# Tuning a minibinder against a bacterial HIT domain protein

The target is a bacterial HIT domain-containing protein, a member of the histidine triad family. The binder is a helical miniprotein of 88 residues.

Target sequence: MPMFVDTSPPGQCIFCRLVAGEIPAAKVYEDTLTIAFMDIGQVNPGHVLVATRRHAATLLDITPEEAAAVMQTAQRMAQAVRRAFDPPGITLLQANGREGDQTVFHFHMHVVPRHAQDGIALTWPRKEPGPAVLQAYADRLRTALRGDDSVTSGGG

Starting binder: SEEERRRTRELWSRVIRLLEEIARTGSEEAVRELLDYLREQMERGLIDYNLLAYLFRYYRATSEVFREVVERNEEFRRFIEEVYERAR

Structure prediction before any mutation:
């Protein structure tokens, strides 16, 4: 990924200007919620970006409808990539926040054609916290998913 | 303001038209005009470096003529590299 970072407000960021037609782009597809265009710094041939048309910085800021639409457009792009470029693999990447390696703060998903030894390495340290701690992590998420009143009111 | 937004659109429209001319024709005169204009706007603090870097990358990626101009015109090439350094 280029080391270029864009945290500009709505209307001023690169992708907002692209969506508005203010700058040129190699567009592939668009609908009411999404736009797809070629990444100009191709990782491998066929590398496509799928962005929301509305400015929203991260996955936490888009609507469920936008999330579904982006995934559907990304699937459409991946199928087209397979037909046009026939790569042995495809990786979808979506980053959120600076520590998640997001550089353009307008929600977008990469559809990256992959090849053996293409120089991309997705590695992370694996940790094994043990059964009790793993269960505690799961319980914390279940509680968060139930919302505010489910914890204090209990089951019932 | 709306007036400020209009002036900004006019600035970038002119930059894009010059870049398109360079990409289409390889005109060294268009390069000189572009660089003079950009330097003036940079001195006035009016340049969005991220946007300018995107435009240079776009035309380098999509136009063989543009790539050839960048290769043969050292001043243009150095200017583009400086813009990449300033962009975030």
């Amino acid at each position: 990924m280029p080391m270029f970072v864009d945290t500009s407000p709505p209307g001023q960021c690169i992708f907002c200007r692209l969506v508005a037609g203010e700058i040129p782009a190699a567009k592939v597809y668009e609908d009411t919620l999404t736009i797809a265009f070629m990444d100009i710094g191709q990782v491998n041939p066929g590398h496509v970006l799928v962005a929301t048309r509305r400015h929203a910085a991260t996955l936490l800021d888009i609507t469920p409808e936008e999330a579904a639409a982006v995934m559907q457009t990304a699937q459409r792009m991946a199928q087209a990539v397979r037909r046009a470029f026939d790569p042995p693999g495809i990786t979808l990447l979506q980053a959120n926040g600076r520590e998640g390696d997001q550089t353009v703060f307008h929600f977008h998903m990469h559809v990256v054609p992959r090849h053996a030894q293409d120089g991309i390495a997705l590695t992370w340290p694996r940790k094994e916290p043990g059964p009790a701690v793993l269960q505690a992590y799961a319980d914390r998420l279940r509680t968060a998913l139930r919302g505010d009143d489910s914890v204090t009111s209990g089951g019932g | 303001s709306e007036e400020e937004r209009r002036r900004t659109r006019e600035l970038w429209s002119r930059v894009i038209r010059l870049l398109e001319e360079i990409a289409r024709t390889g005109s060294e005169e268009a390069v000189r005009e572009l660089l003079d204009y950009l330097r003036e706007q940079m001195e006035r603090g009016l340049i969005d470096y991220n946007l300018l870097a995107y435009l240079f990358r776009y035309y380098r990626a999509t136009s063989e003529v543009f790539r050839e101009v960048v290769e043969r015109n050292e001043e243009f090439r150095r200017f583009i590299e400086e813009v990449y350094e300033r962009a975030r």

The site on the target combines an N-terminal loop (M3 to S8), a helical patch around I14 and R17, a loop from E22 to A26, and I40 on another loop.

At the start, the binder's third helix makes most of the contacts, through N50, L51, Y54, L55, R57, Y58 and Y59. Just before that helix, binder D48 forms a salt bridge with target R17.

Each design adds mutations to the best binder so far, called the template, and is compared with it. All structures and binding effects here are computed predictions, not measurements.

## 1. W12V + L51V

W12V + L51V is predicted to bind much more tightly than the starting binder. In helix 3, L51 lies against target I14, R17 and I23, whereas valine keeps only R17. In helix 1, W12 has no steady partner, while its replacement grazes target E22 and I23. Binder R9 also gains contact with E22.

Shedding bulk may let the helices settle better, though neither mutation can be credited alone. This becomes the template.

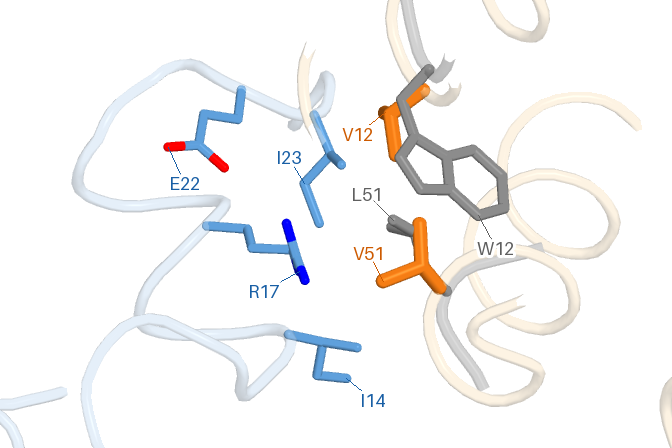
L51V and W12V beside target I14, R17, E22 and I23, with old side chains in gray, new ones in orange and target residues in blue. Only one of the repeated predictions is pictured each time, with dashes for its possible hydrogen bonds; some don't hold up in repeat predictions, and the text doesn't count them.

## 2. N50K + R57E

Predicted affinity increases with N50K + R57E, both in helix 3. N50 touches target F4 and hydrogen-bonds to the V5 backbone. Lysine gives up that bond but lies along F4 and D6, where its positive charge may suit the aspartate. Glutamate at 57 keeps the arginine's contact with target I40 and adds M3. Both mutations carry forward.

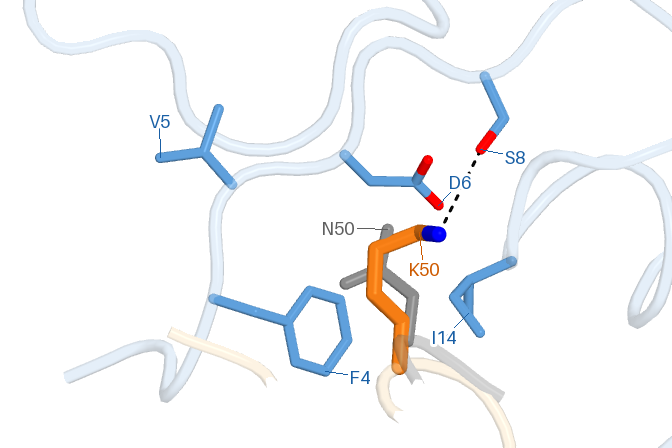
N50K beside target F4, V5, D6 and S8.

## 3. E43A + Y58F

E43A + Y58F leaves predicted affinity about the same. Position 43, in helix 2, has no lasting contact with the target in either form. At 58, phenylalanine rests on target P24 and A25 just as tyrosine does, suggesting that the hydroxyl contributes little. The template stays.

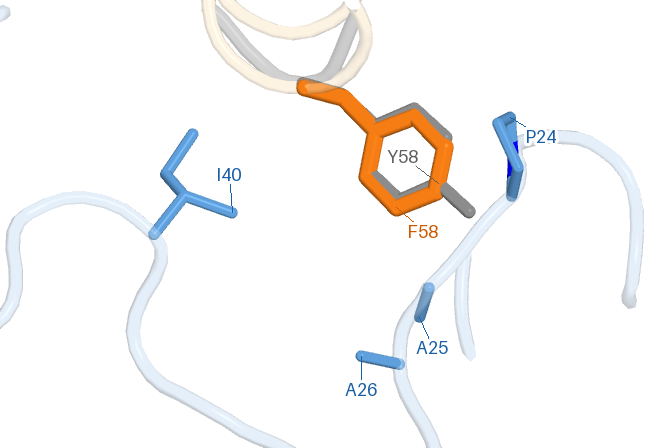
Y58F next to target P24, A25, A26 and I40.

## 4. D48E + Y58R

D48E + Y58R is expected to reduce affinity sharply. Glutamate at 48 preserves the salt bridge to target R17. Arginine at 58, however, leaves target P24 and A25 for a salt bridge with D39, contact with I40 and a hydrogen bond to the G41 backbone.

The binder shifts. Helix 1 gains contacts, but binder V51 loses target R17, and binder Y54 loses both target I23 and its hydrogen bond to the P24 backbone. The new interactions apparently cannot repay those losses, and the pair is dropped.

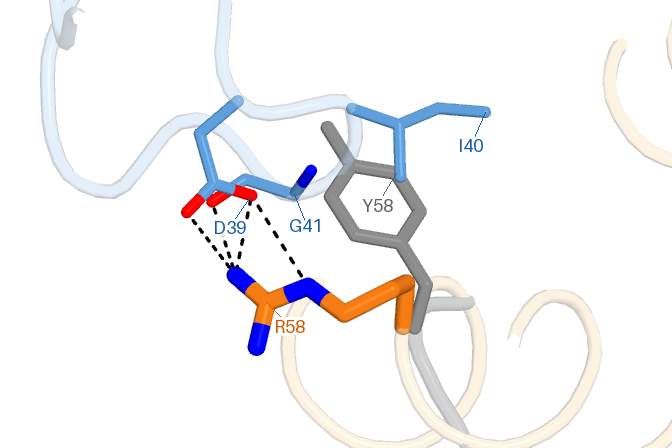
Y58R near target D39, I40 and G41, with the old binder laid onto the new pose.

## 5. Y58F + Y84F

Y58F + Y84F comes out roughly level with the template in the prediction. The ring at 58 again covers target P24 and A25. In helix 5, Y84 only brushes target M3, and phenylalanine makes fuller contact without an evident net benefit. Neither mutation is kept.

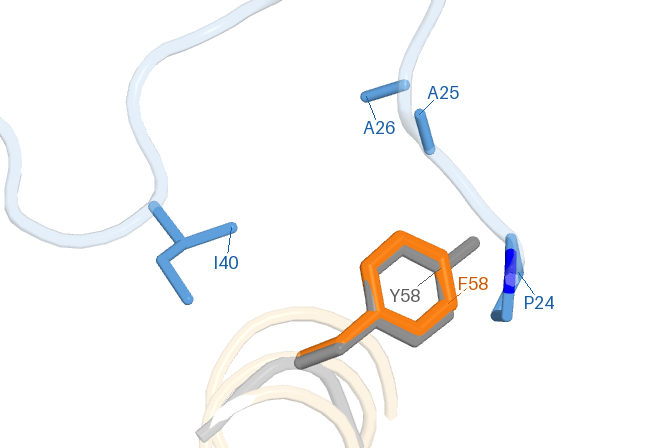
Y58F with target P24, A25, A26 and I40.

## 6. Y58V + R88L

Y58V + R88L is predicted to bind far more weakly and is discarded. In the template, Y58 sits on target P24 and A25, while the terminal R88 skims target M3. The variant cannot be placed reliably, so its contacts are unknown. One plausible reading is that a short, branched valine cannot cover the surface that an aromatic ring does.

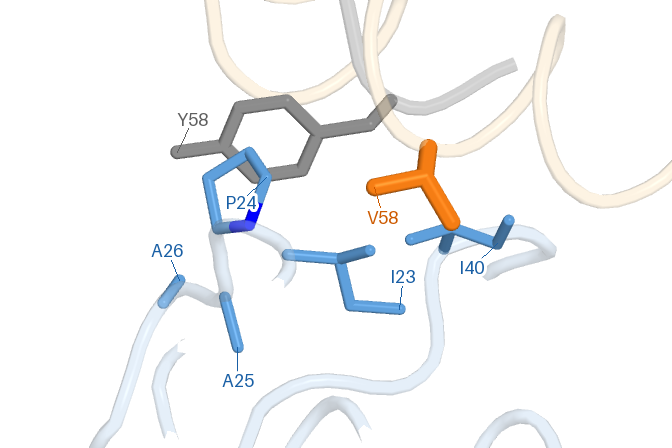
Y58V near target I23 to A26 and I40.

## 7. Y54F + Y84F

Predicted affinity decreases with Y54F + Y84F, so the template stands. Y54 nestles among target I14, I23 and I40 and hydrogen-bonds to the P24 backbone. Phenylalanine keeps the nonpolar contacts and adds target F4, but cannot make that bond. Binder F84 meets target M3, and binder I16 gains target P24.

Because Y84F is tolerated in design 5, the missing hydroxyl at 54 is the likelier cause.

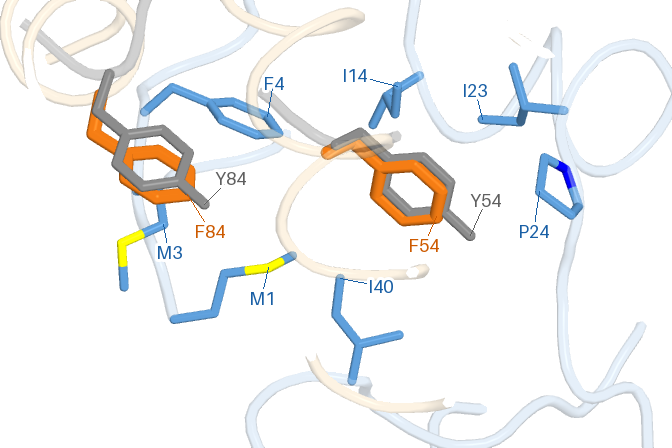
Y54F and Y84F among target M3, F4, I14, I23, P24 and I40.

## 8. V15A + Y58F

V15A + Y58F is expected to have little effect on affinity. Neither valine nor alanine at 15, in helix 1, steadily engages the target, and F58 retains the tyrosine's contacts with target P24 and A25. The two rings again look interchangeable here. The template is unchanged.

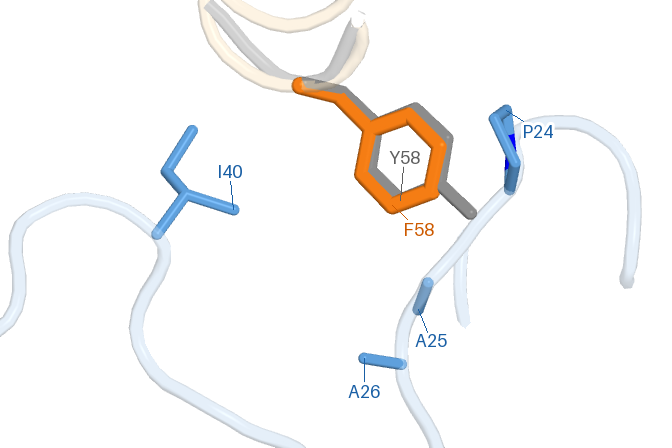
Y58F alongside target P24, A25, A26 and I40.

## 9. T8S + I16V

T8S + I16V, both in helix 1, is predicted to boost binding. T8 hardly reaches target R17, but serine hydrogen-bonds to it, while binder D48 loses its salt bridge to the same arginine. At 16, valine stays in light contact with target E22 and P24 and lets go of I23. Binder Y54 also picks up target F4.

The smaller side chains may allow a better overall fit. Both join the template.

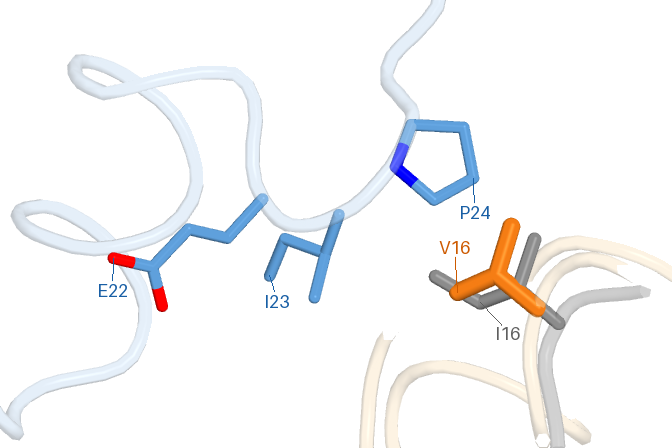
I16V facing target E22, I23 and P24.

## 10. L55F + Y58L

L55F + Y58L comes out far behind in the prediction. The template's L55 lies on target I23 and P24, with Y58 nearby on P24 and A25. Swapping the aliphatic and aromatic positions yields no dependable model of the complex. Crowding at 55 or loss of the flat ring at 58 could be responsible. Neither is adopted.

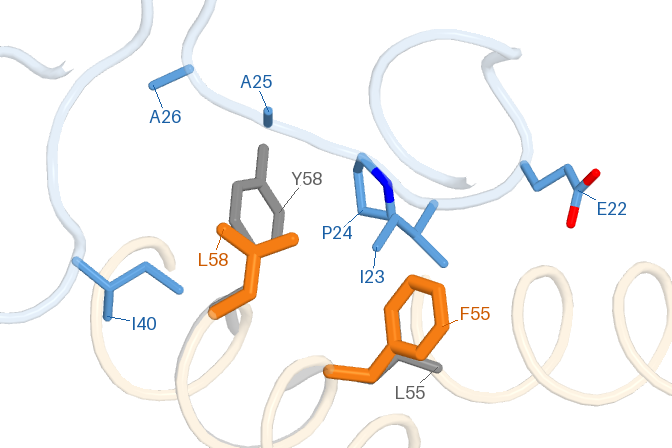
Y58L and L55F near target E22 to A26 and I40, with the variant laid onto the earlier design's pose.

## 11. K50N + V51I

K50N + V51I is predicted to diminish binding and is set aside. In the current template, K50 contacts target F4 and D6 and hydrogen-bonds to the target's S8. Asparagine instead bonds to the target's V5 backbone and touches D6 and I14. Isoleucine at 51 keeps the valine's partners, target I14 and R17. Losing the lysine's contacts may be the cost, though extra bulk at 51 could contribute.

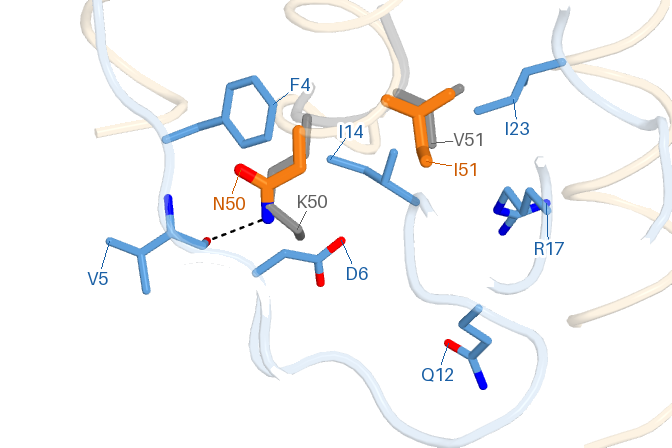
K50N and V51I with target F4, V5, D6, I14 and R17.

## 12. V16M + D48N

With V16M + D48N, predicted affinity decreases steeply. Methionine presses on target P24, which valine only grazes. Asparagine at 48 keeps a faint contact with target R17 but not Q12, and binder Y54 loses target F4. The longer residue at 16 may disturb the fit, or the negative charge near R17 may matter even without a salt bridge. The template holds.

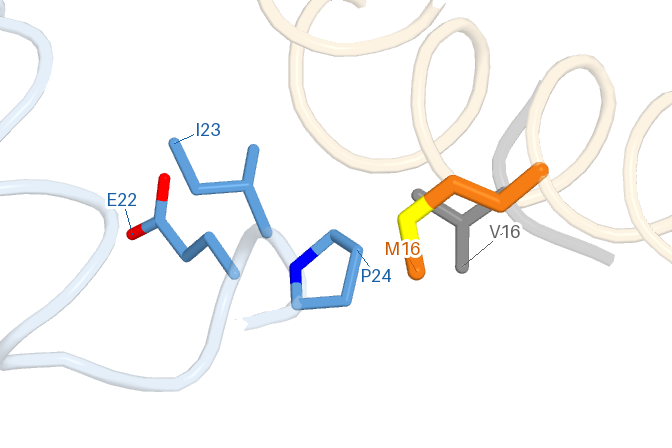
V16M opposite target E22, I23 and P24.

## 13. S8D + K50Y

S8D + K50Y is expected to reduce affinity and is not retained. Aspartate turns the serine's hydrogen bond with target R17 into a salt bridge. Tyrosine at 50 spreads over target F4, V5 and D6 and bonds to the F4 backbone, giving up the lysine's bond to target S8.

Binder R88 gains target F4, but binder Y54 loses it, and binder E57 loses target M3. Attractive local gains seem to come at the expense of packing farther along helix 3.

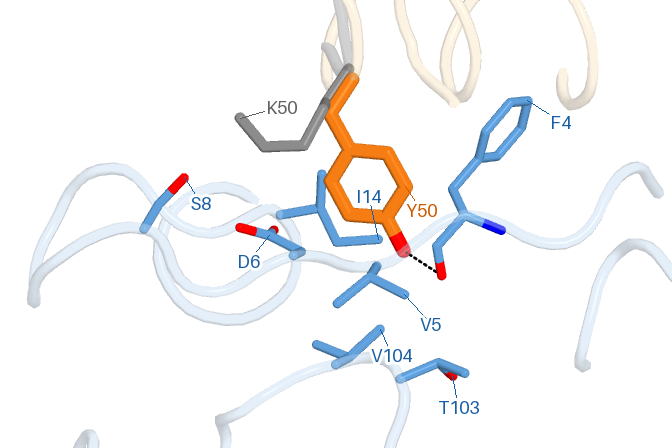
K50Y near target F4, V5, D6, S8, T103 and V104.

## 14. V12I + E57P

Predicted affinity holds about steady with V12I + E57P. Isoleucine at 12 firms up a marginal contact with target R17, as binder V51 loses its own. Proline at 57 only skims target M3 and I40, where glutamate rests on M3, but binder Y58 gains I40 and binder Y84 gains M3. These shifts may cancel, despite proline's tendency to disrupt helices. The template remains.

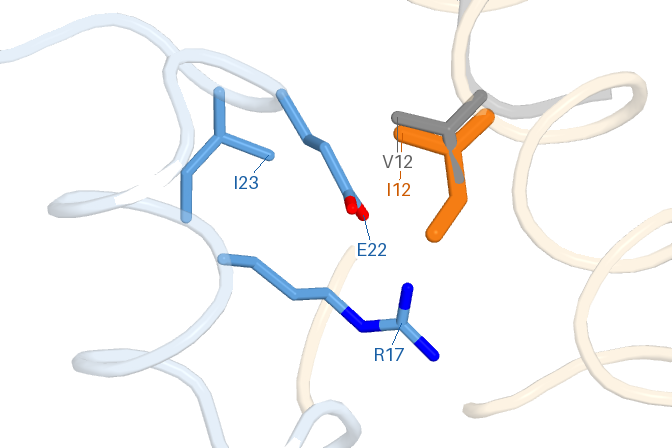
V12I beside target R17, E22 and I23.

## 15. D48N + V51Y

D48N + V51Y is predicted to bind much more weakly. Position 48 loses its slight contacts with target Q12 and R17. Tyrosine at 51 keeps target I14 and R17, adds Q12, and hydrogen-bonds to R17 and the Q12 backbone. Binder K50 also gains a bond to the target's V5 backbone.

These richer contacts do not explain the result. D48N is shared with design 12, which casts suspicion on it without isolating it. Both mutations are dropped.

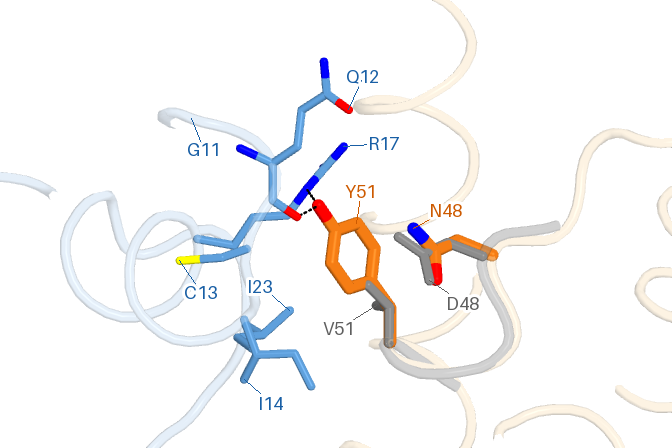
V51Y and D48N around target Q12, I14, R17 and I23.

## 16. V12L + V16H

V12L + V16H is predicted to diminish binding greatly. Where the valines touch only lightly, leucine now leans on target R17 and histidine on target P24. Binder D48 regains its salt bridge to R17, while binder Y54 loses target F4, reversing two changes seen in design 9. Larger residues may prop helix 1 away from its preferred position. The valines stay.

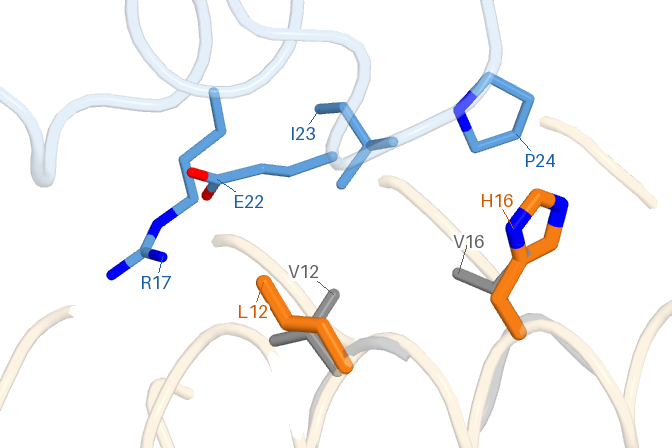
V12L and V16H facing target R17, E22, I23 and P24.

## 17. L55F + Y59F

L55F + Y59F falls far behind the template in the prediction and is discarded. L55 normally contacts target I23 and P24, and Y59 also rests on P24, but the variant has no trustworthy placement. L55F appears in design 10 with the same result, hinting that a ring fits poorly there. A role for the hydroxyl at 59 cannot be excluded.

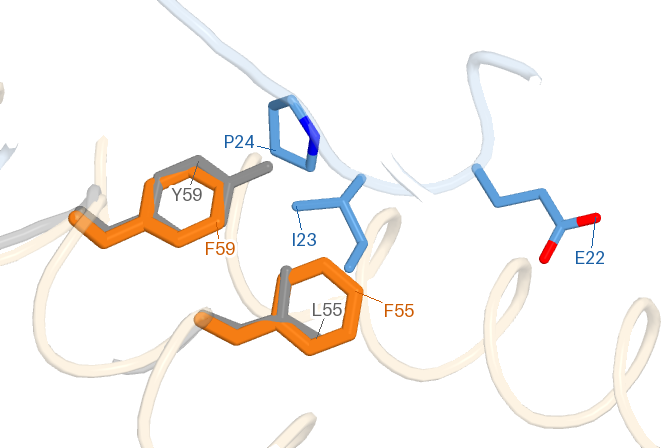
L55F and Y59F by target E22, I23 and P24.

## 18. V16A + E57D

V16A + E57D is expected to reduce affinity substantially. Alanine loses the valine's light touch on target E22 and P24, and the shorter acid at 57 contacts target I40 instead of M3. Binder D48 recovers its salt bridge with target R17, but binder V51 loses target I14 and binder Y54 loses target F4. Trimming can apparently go too far, and neither mutation is kept.

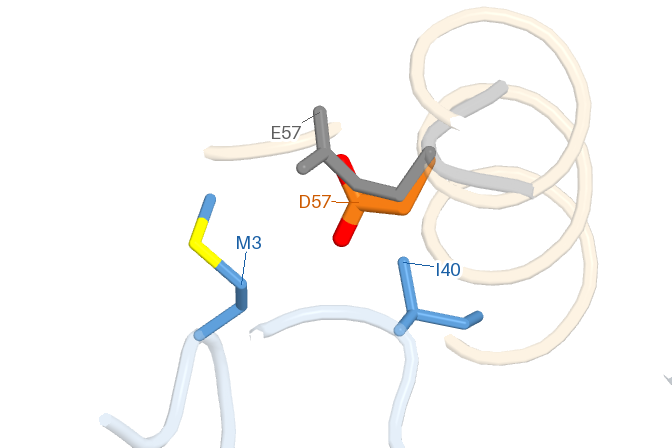
E57D with target M3 and I40.

## The best design

Design 9 is the best overall. It carries T8S + W12V + I16V + N50K + L51V + R57E and is predicted to bind far more tightly than the starting binder, with a confidently modelled interface.

Final binder: SEEERRRSRELVSRVVRLLEEIARTGSEEAVRELLDYLREQMERGLIDYKVLAYLFEYYRATSEVFREVVERNEEFRRFIEEVYERAR

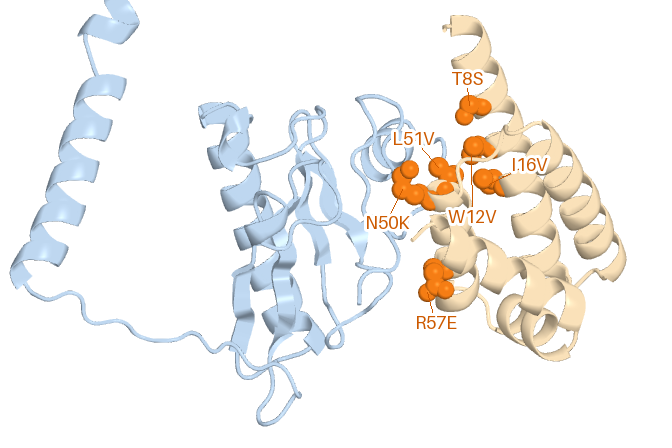
The final complex, with the target in pale blue, the binder in pale orange and side chains that differ from the start as orange spheres.

## What this target wants from a binder

The predictions favor a largely nonpolar face on helix 3, centered on Y54. Its ring contacts target F4, I14, I23 and I40, while its hydroxyl bonds to the P24 backbone. Around target P24, they favor leucine at binder position 55, tyrosine or phenylalanine at 58, and the retained tyrosine at 59. Binder K50, A53 and E57 cover the target's N-terminal loop, with long, charged side chains apparently suiting 50 and 57, and a compact V51 meets target I14 and R17.

On helix 1, the favored residues are modest in size: serine at 8 to hydrogen-bond with target R17, and valines at 12 and 16, alongside R9 against target E22.

Since the mutations come in pairs, individual warnings are inferences. Still, the predictions argue against losing the ring at 58, the hydroxyl at 54 or the charge at 48, and against adding bulk at 16, 51 or 55. They generally favor preserving the packing around binder Y54 over collecting extra salt bridges or hydrogen bonds.